Student: The target is a MoaD/ThiS family protein from Lactobacillaceae: MVTVQLRGIAEGRLGVNHIAYDLRLGSKVKDMIKKVVSLDEDLKHNIFNTTLNEPRKLCRVLVNGELAQFNQTLKTTDSVALVGVVTCDG

The starting antibody Fv, numbered sequentially along each chain, is: VH: EVQLVESGGGLVQPGGSLRLSCAASGFTSNYYYIHWVRQAPGKGLEWVAVILMHKGPTAYADSVKGRFTISADTSKNTAYLQMNSLRAEDTAVYYCAREPLFTGHGLDYWGQGTLVTVSS VL: DIQMTQSPSSLSASVGDRVTITCRASQDISYFLAWYQQKPGKAPKLLIYSADTLQSGVPSRFSGSGSGTDFTLTISSLQPEDFATYYCQQYFDTPWTFGQGTKVEIK

Here is the predicted structure of the unmutated complex.
Amino acid sequence: MVTVQLRGIAEGRLGVNHIAYDLRLGSKVKDMIKKVVSLDEDLKHNIFNTTLNEPRKLCRVLVNGELAQFNQTLKTTDSVALVGVVTCDG
Amino acid sequence: EVQLVESGGGLVQPGGSLRLSCAASGFTSNYYYIHWVRQAPGKGLEWVAVILMHKGPTAYADSVKGRFTISADTSKNTAYLQMNSLRAEDTAVYYCAREPLFTGHGLDYWGQGTLVTVSS
Amino acid sequence: DIQMTQSPSSLSASVGDRVTITCRASQDISYFLAWYQQKPGKAPKLLIYSADTLQSGVPSRFSGSGSGTDFTLTISSLQPEDFATYYCQQYFDTPWTFGQGTKVEIK
């Protein structure tokens, strides 16, 4: 289990600031994003590109305080935060 | 003791409506999902809809979108499934089941089911 | 939608037999797979979640394995109370989908 911090639209939609994610060896950031958003159609639309079946490029995940790549492998010791869509000019 | 009890099933004509209830007891918080899963007589299991109890409806199966509405009354710890425009293929035992608000557990508590029969 | 295909659809076995049921997903579901047991007239009961983790109170003769697309439920020594229908289910993405079931019957 790893704790995923939720910020922005994900926190607002789910009504909690963190969730437990069942992390296994070889788990990727994009799979975690899919699993977190899959039960909420509106959240899924805001975070996930349903045509490409991939997270939107403006979806941000921080692993150990740094912006993570979607294909990045997660470790049980990682600090993970899912931040909703954030604009670069912001 | 944690318990889920469905009610509201019965016989209804095609095009009719019915509301199912899923009463939860023994839970200490409303931080969980309630799912509806149905099983036609002699058939397998089909997922129908999900609600996050403290925030509201989150997803539906394509076969029921636009006809079914899942809702909750958190003061009563009860989820509801409003079924409109019922069809013969909606005939099934309807179960409610719980998923904790985290990614690991599947459906850990199930009710005993309530039968809905849609027949002329 | 992610389709789940179980094999076999039914089997006959004797008490003490080793039973293996397989489940295939139409796309990678990582390890987000659960196994349920259902007896006639009863609700399903969660046996295994996350592909290989036993639910509390489930006997150790039940085990699960696999990841990605191919998964297996094993009963190491079948007991009289294990004659039931077994379902796999993915919970990676909506709609959540179940396999068609495997009925385990007395030989």

Where is the site?

Tutor: It includes the target's hydrophobic L14, V16 and L39, the stretch from A20 to R24, and helical K34 and K35. All structures and binding effects here are computed, not measured. Binder residues are marked heavy or light; the rest are the target's.

Student: Heavy Y31 and L101 pack on V16, and light D52 pairs with R24. Would you expect heavy Y31A/L101K with light D52E to loosen the hold?

Tutor: Yes, the predicted hold loosens greatly, and no reliable pose emerges. Lysine may be unwelcome beside hydrophobic V16.

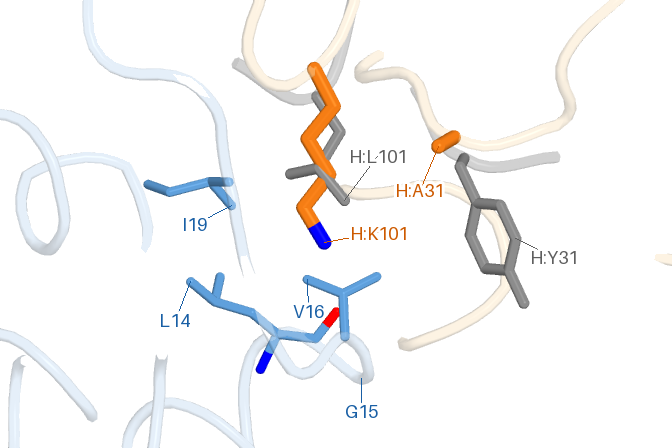
Heavy Y31A/L101K near V16, overlaid on the parent pose, with old side chains gray, new ones orange and target residues blue. Throughout, dashed lines are the polar contacts of just the one model drawn; the text follows the consensus of the predictions, so the two can differ.

Student: Light Y31 hydrogen-bonds to S27 and the D22 and R24 backbone; light S50 bonds to D22 and R24. Where does light Y31W/S50T stand against the parent sequence, our best so far?

Tutor: Far behind in predicted binding, with no dependable pose. Tryptophan lacks tyrosine's hydroxyl, which may matter.

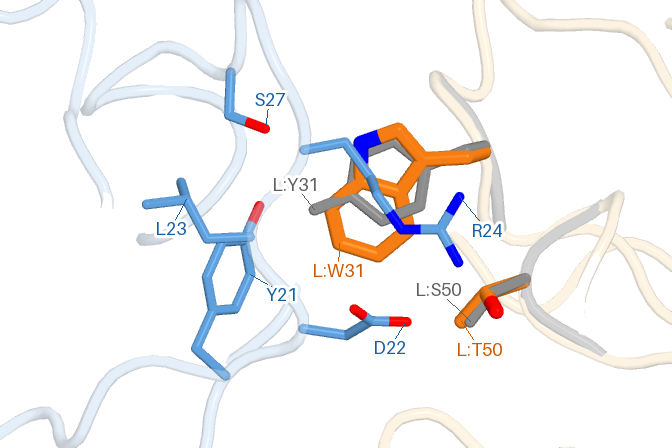
Light Y31W/S50T near D22, R24 and S27, overlaid on the parent pose.

Student: Heavy A59 touches E41. True or false: heavy A59Y with light S50I, again replacing that D22 partner, costs binding.

Tutor: True, the predicted loss is large and the pose uncertain. Isoleucine's side chain cannot hydrogen-bond to D22, though the tyrosine could also be responsible.

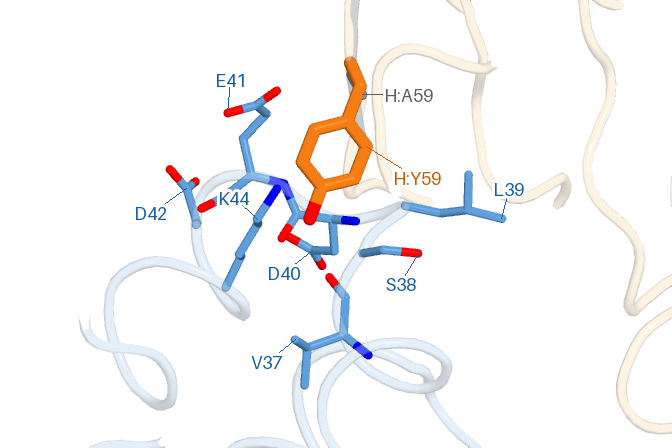
Heavy A59Y near E41, overlaid on the parent pose.

Student: Heavy Y31 covers V16, while heavy Y33 and V50 meet L39. With heavy Y31Q/Y33F/V50T, is the complex more or less stable?

Tutor: Much less stable, as modelled, without a trustworthy pose. Glutamine and threonine may cover these hydrophobic spots poorly.

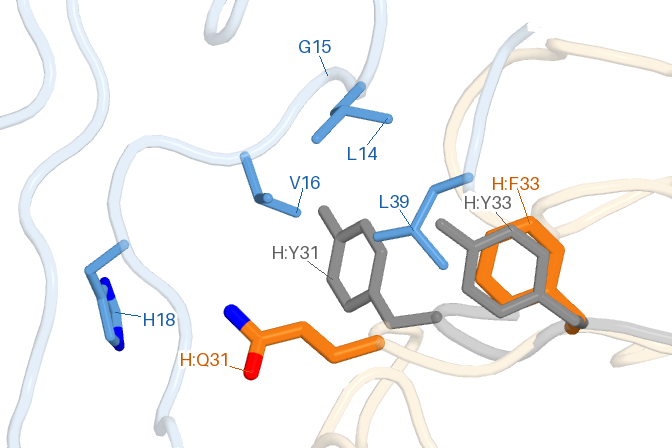
Heavy Y31Q/Y33F near V16 and L39.

Student: Heavy P57 has no steady contact, heavy F102 packs on M1 and A20, and light S50 bonds to D22 and R24. How does heavy P57N/F102Y with light S50N change engagement?

Tutor: It strengthens predicted engagement, and this becomes the parent sequence. Heavy N57 hydrogen-bonds to D40 and the R13 backbone. Heavy Y102 packs on H18 and I19 and pairs backbones with A20, while light N50 keeps the R24 bond. The added bonds plausibly help, but no substitution is isolated.

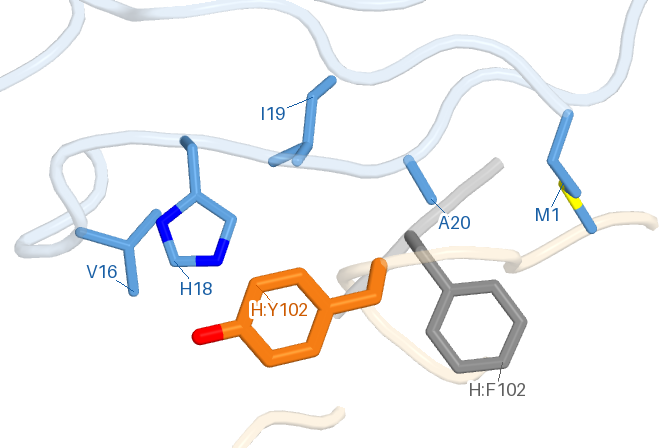
Heavy F102Y near H18, I19 and A20.

Student: Heavy H35 touches L39, heavy Y102 lies along H18 to A20, and light Y91 grazes K35 and S38. Would heavy H35Q/Y102N with light Y91H loosen the hold?

Tutor: Yes, the modelled hold loosens. Heavy Q35 loses L39, heavy N102 hardly reaches the strand, and light H91 remains marginal. Lost packing is a likely cause.

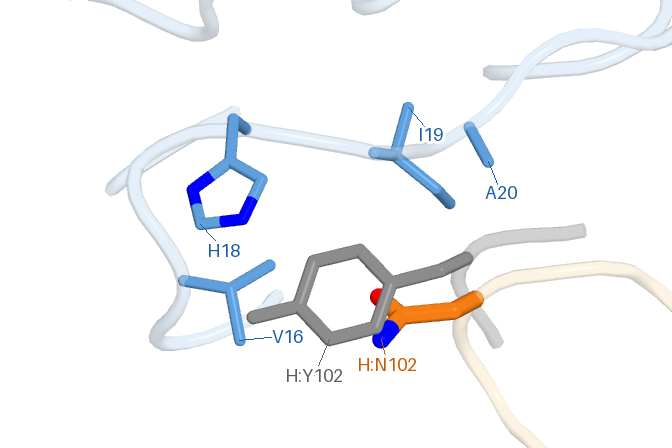
Heavy Y102N near H18, I19 and A20.

Student: Heavy N57 bonds to R13 and D40, light T94 bonds to E41 and K44, and light T94 and W96 touch L39. Where does heavy N57I with light T94I/W96F stand?

Tutor: Far behind the parent sequence in predicted binding, with no reliable pose. Isoleucines probably forfeit the side-chain hydrogen bonds at both positions.

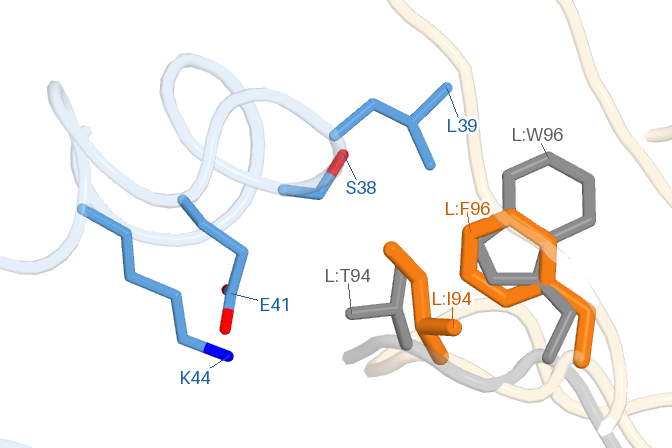
Light T94I/W96F near L39, E41 and K44.

Student: Light Y31 now bonds to Y21 and S27, light Y49 to D22, and light D93 pairs with K34 and K44. True or false: light Y31D/Y49H/D93G costs binding.

Tutor: True, a large loss is predicted, and the pose is unresolved. Glycine cannot form salt bridges, and aspartate may be repelled by the target's D22 and D31.

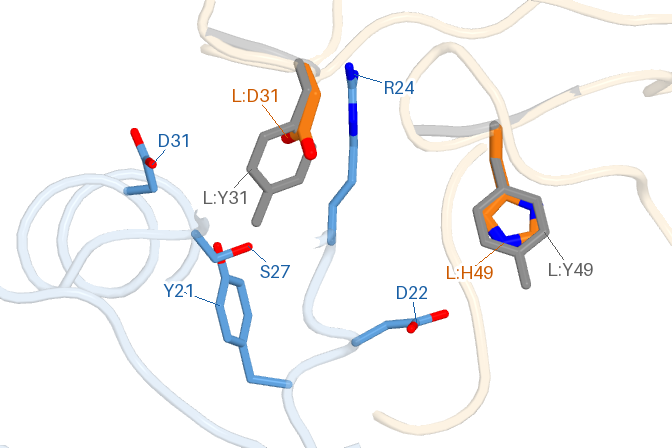
Light Y31D/Y49H near D22, R24 and D31, overlaid on the parent pose.

Student: Heavy E99 forms a salt bridge with K35, and light F92 packs on K34 and N53. Is the complex more or less stable with heavy E99T and light F92Y?

Tutor: More stable by computation, so both carry forward. Heavy T99 has no steady contact, while light Y92 keeps its packing and adds a hydrogen bond to N53. That bond may help, or the glutamate may have been costly to bury.

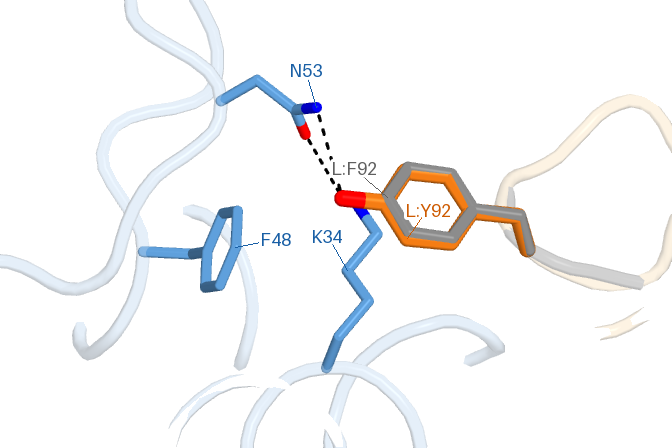
Light F92Y near K34 and N53.

Student: Heavy Y31 touches V16, heavy G104's backbone bonds to K35, and light F32 packs on D31 and K35. How does heavy Y31H/G104I with light F32N change engagement?

Tutor: Predicted engagement strengthens, giving a new parent sequence. Heavy H31 keeps V16, heavy I104 retains the backbone bond and adds packing on K35 and L39, and light N32 hydrogen-bonds to K35. This may suit lysine's greasy stem and charged tip together.

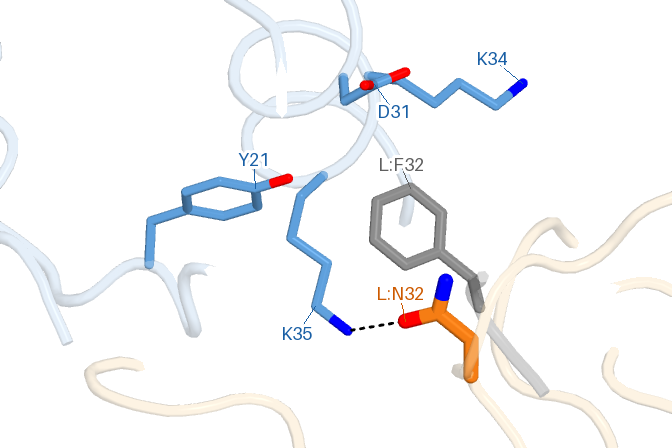
Light F32N near D31 and K35.

Student: Heavy N57 bonds to R13 and D40; light Y31 packs on D22 and R24 and bonds to D22's backbone. Would heavy N57Y with light Y31R loosen the hold?

Tutor: Yes, greatly, in the prediction. Heavy Y57 touches R13 but loses both bonds, and light R31 puts positive charge beside R24. Either could hurt.

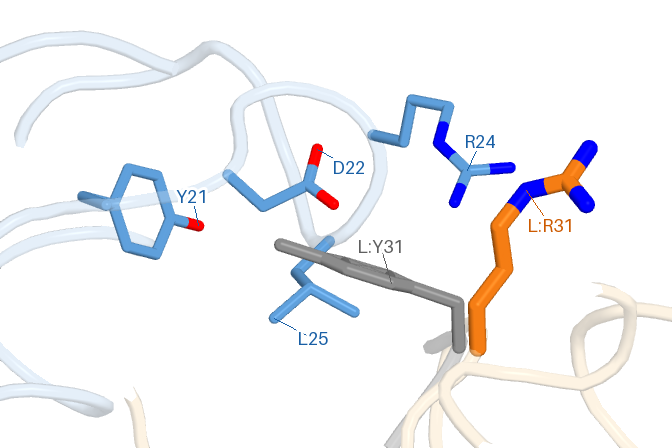
Light Y31R near D22 and R24.

Student: Heavy H31 packs on V16, and heavy A59 only brushes E41. Where does heavy H31A/A59H stand?

Tutor: About level in predicted binding, so the parent sequence stays. Heavy A31 nearly loses V16, while heavy H59 packs and hydrogen-bonds with E41. The effects may cancel, or both may be small.

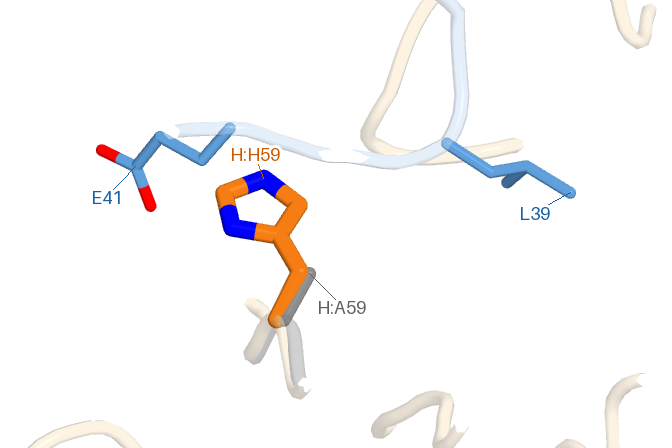
Heavy A59H near L39 and E41.

Student: Heavy V50 grazes L39, heavy N57 bonds to R13 and D40, and heavy L101 packs on L14 and V16. True or false: heavy V50N/N57D/L101M costs binding.

Tutor: True, predicted binding falls sharply, with no convincing pose. Aspartate beside D40 is one plausible cause.

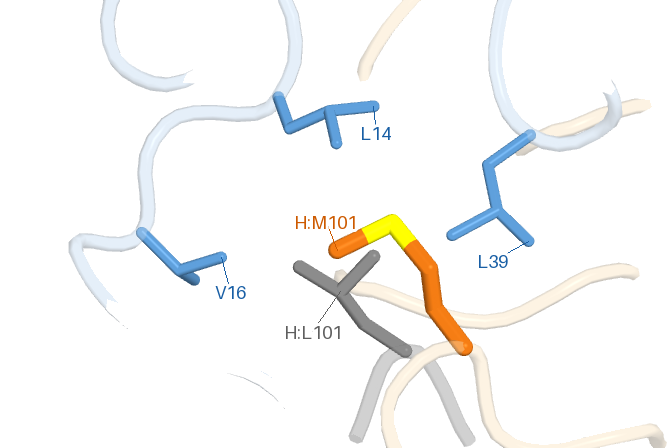
Heavy L101M near L14, V16 and L39.

Student: Heavy L101 covers L14 and V16, heavy Y102 follows H18 to A20, and light D93 pairs with K34 and K44. Is the complex more or less stable with heavy L101I/Y102G and light D93G?

Tutor: Far less stable, as computed. Heavy I101 keeps its contacts, but heavy G102 scarcely meets the strand and light G93 loses both salt bridges, making the glycines the likelier causes.

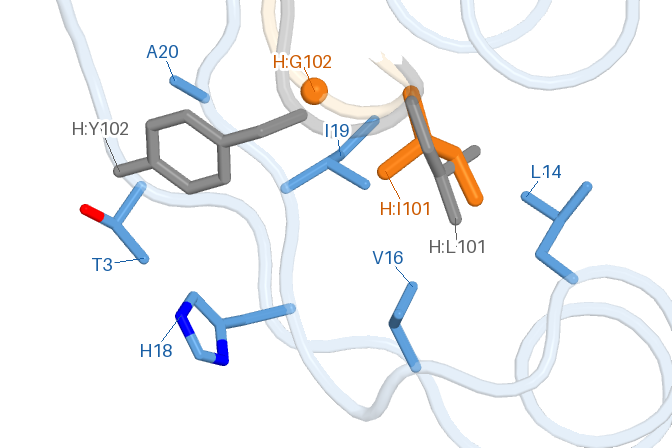
Heavy L101I/Y102G near L14, V16, I19 and A20.

Student: Heavy H31 meets V16, heavy N57 bonds to R13 and D40, and light Y31 contacts D22 and R24. How does heavy H31F/N57E with light Y31Q change engagement?

Tutor: It greatly weakens predicted engagement. Heavy F31 keeps V16, but light Q31 loses D22. Heavy E57 gains a salt bridge to R13 yet sits near negatively charged D40, which may offset the gain.

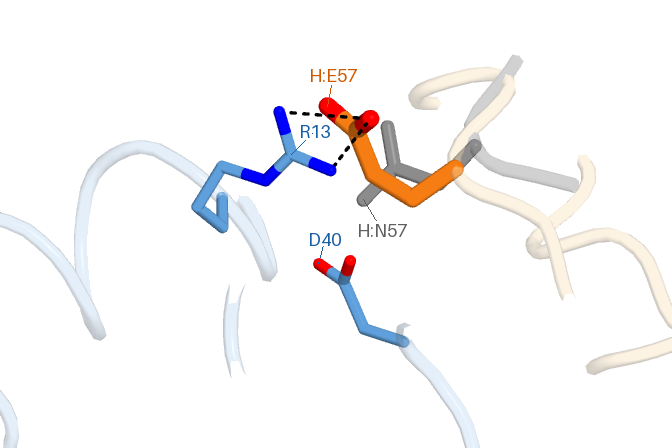
Heavy N57E near R13 and D40.

Student: Heavy T103 packs on M1, and light N32 bonds to K35. Would heavy T103D with light N32I loosen the hold?

Tutor: Yes, the expected hold loosens. Heavy D103 only skims M1 and A20, and light I32 packs on K35 without bonding. Light N50 picks up a K35 bond, apparently too little to compensate.

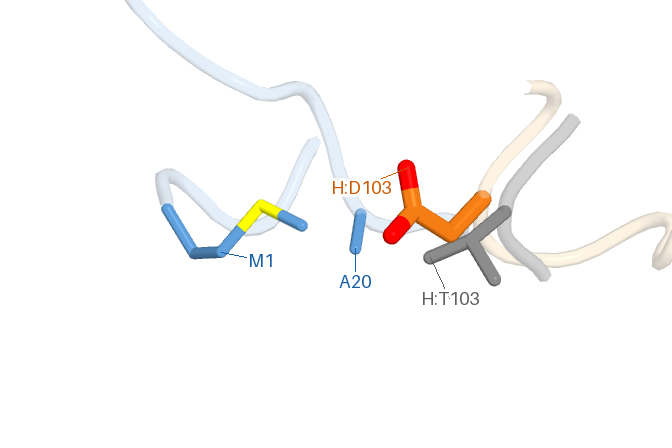
Heavy T103D near M1 and A20.

Student: Which candidate is best overall?

Tutor: The one carrying heavy Y31H/P57N/E99T/F102Y/G104I and light F32N/S50N/F92Y, with a confident modelled interface and far better predicted binding than the start: VH: EVQLVESGGGLVQPGGSLRLSCAASGFTSNHYYIHWVRQAPGKGLEWVAVILMHKGNTAYADSVKGRFTISADTSKNTAYLQMNSLRAEDTAVYYCARTPLYTIHGLDYWGQGTLVTVSS VL: DIQMTQSPSSLSASVGDRVTITCRASQDISYNLAWYQQKPGKAPKLLIYNADTLQSGVPSRFSGSGSGTDFTLTISSLQPEDFATYYCQQYYDTPWTFGQGTKVEIK

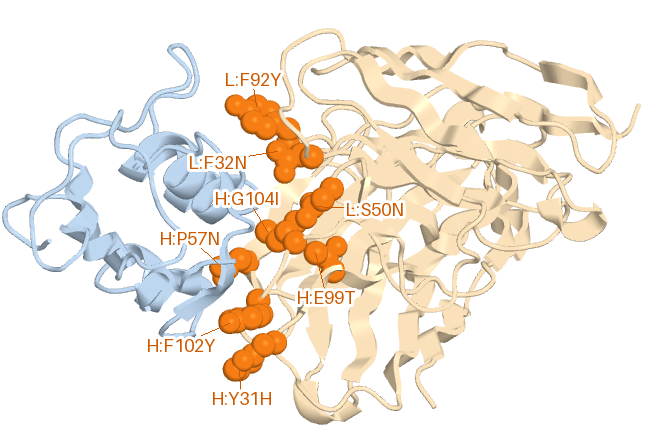
The final complex, target pale blue and binder pale orange, with side chains that differ from the start as orange spheres.

Student: What does this target want from a binder?

Tutor: The predictions favor hydrophobic packing bordered by matched polar groups. Heavy L101 covers L14 and V16; heavy Y33, H35 and I104 and light W96 surround L39; and an aromatic at heavy 102 lies along H18 to A20. Neutral asparagines suit heavy 57 between R13 and D40, light 32 at K35, and light 50 at D22. Tyrosines suit light 31 beside D22 and R24 and light 92 at N53. Light D52 and D93 pair with R24, K34 and K44, while light T94 bonds to E41 and K44.

They disfavor acids near D40, positive charge near R24, shrinking heavy 102 or light 93, and trading hydrogen-bonding side chains for hydrophobic ones. Since every candidate combines substitutions, each single-position preference remains an inference.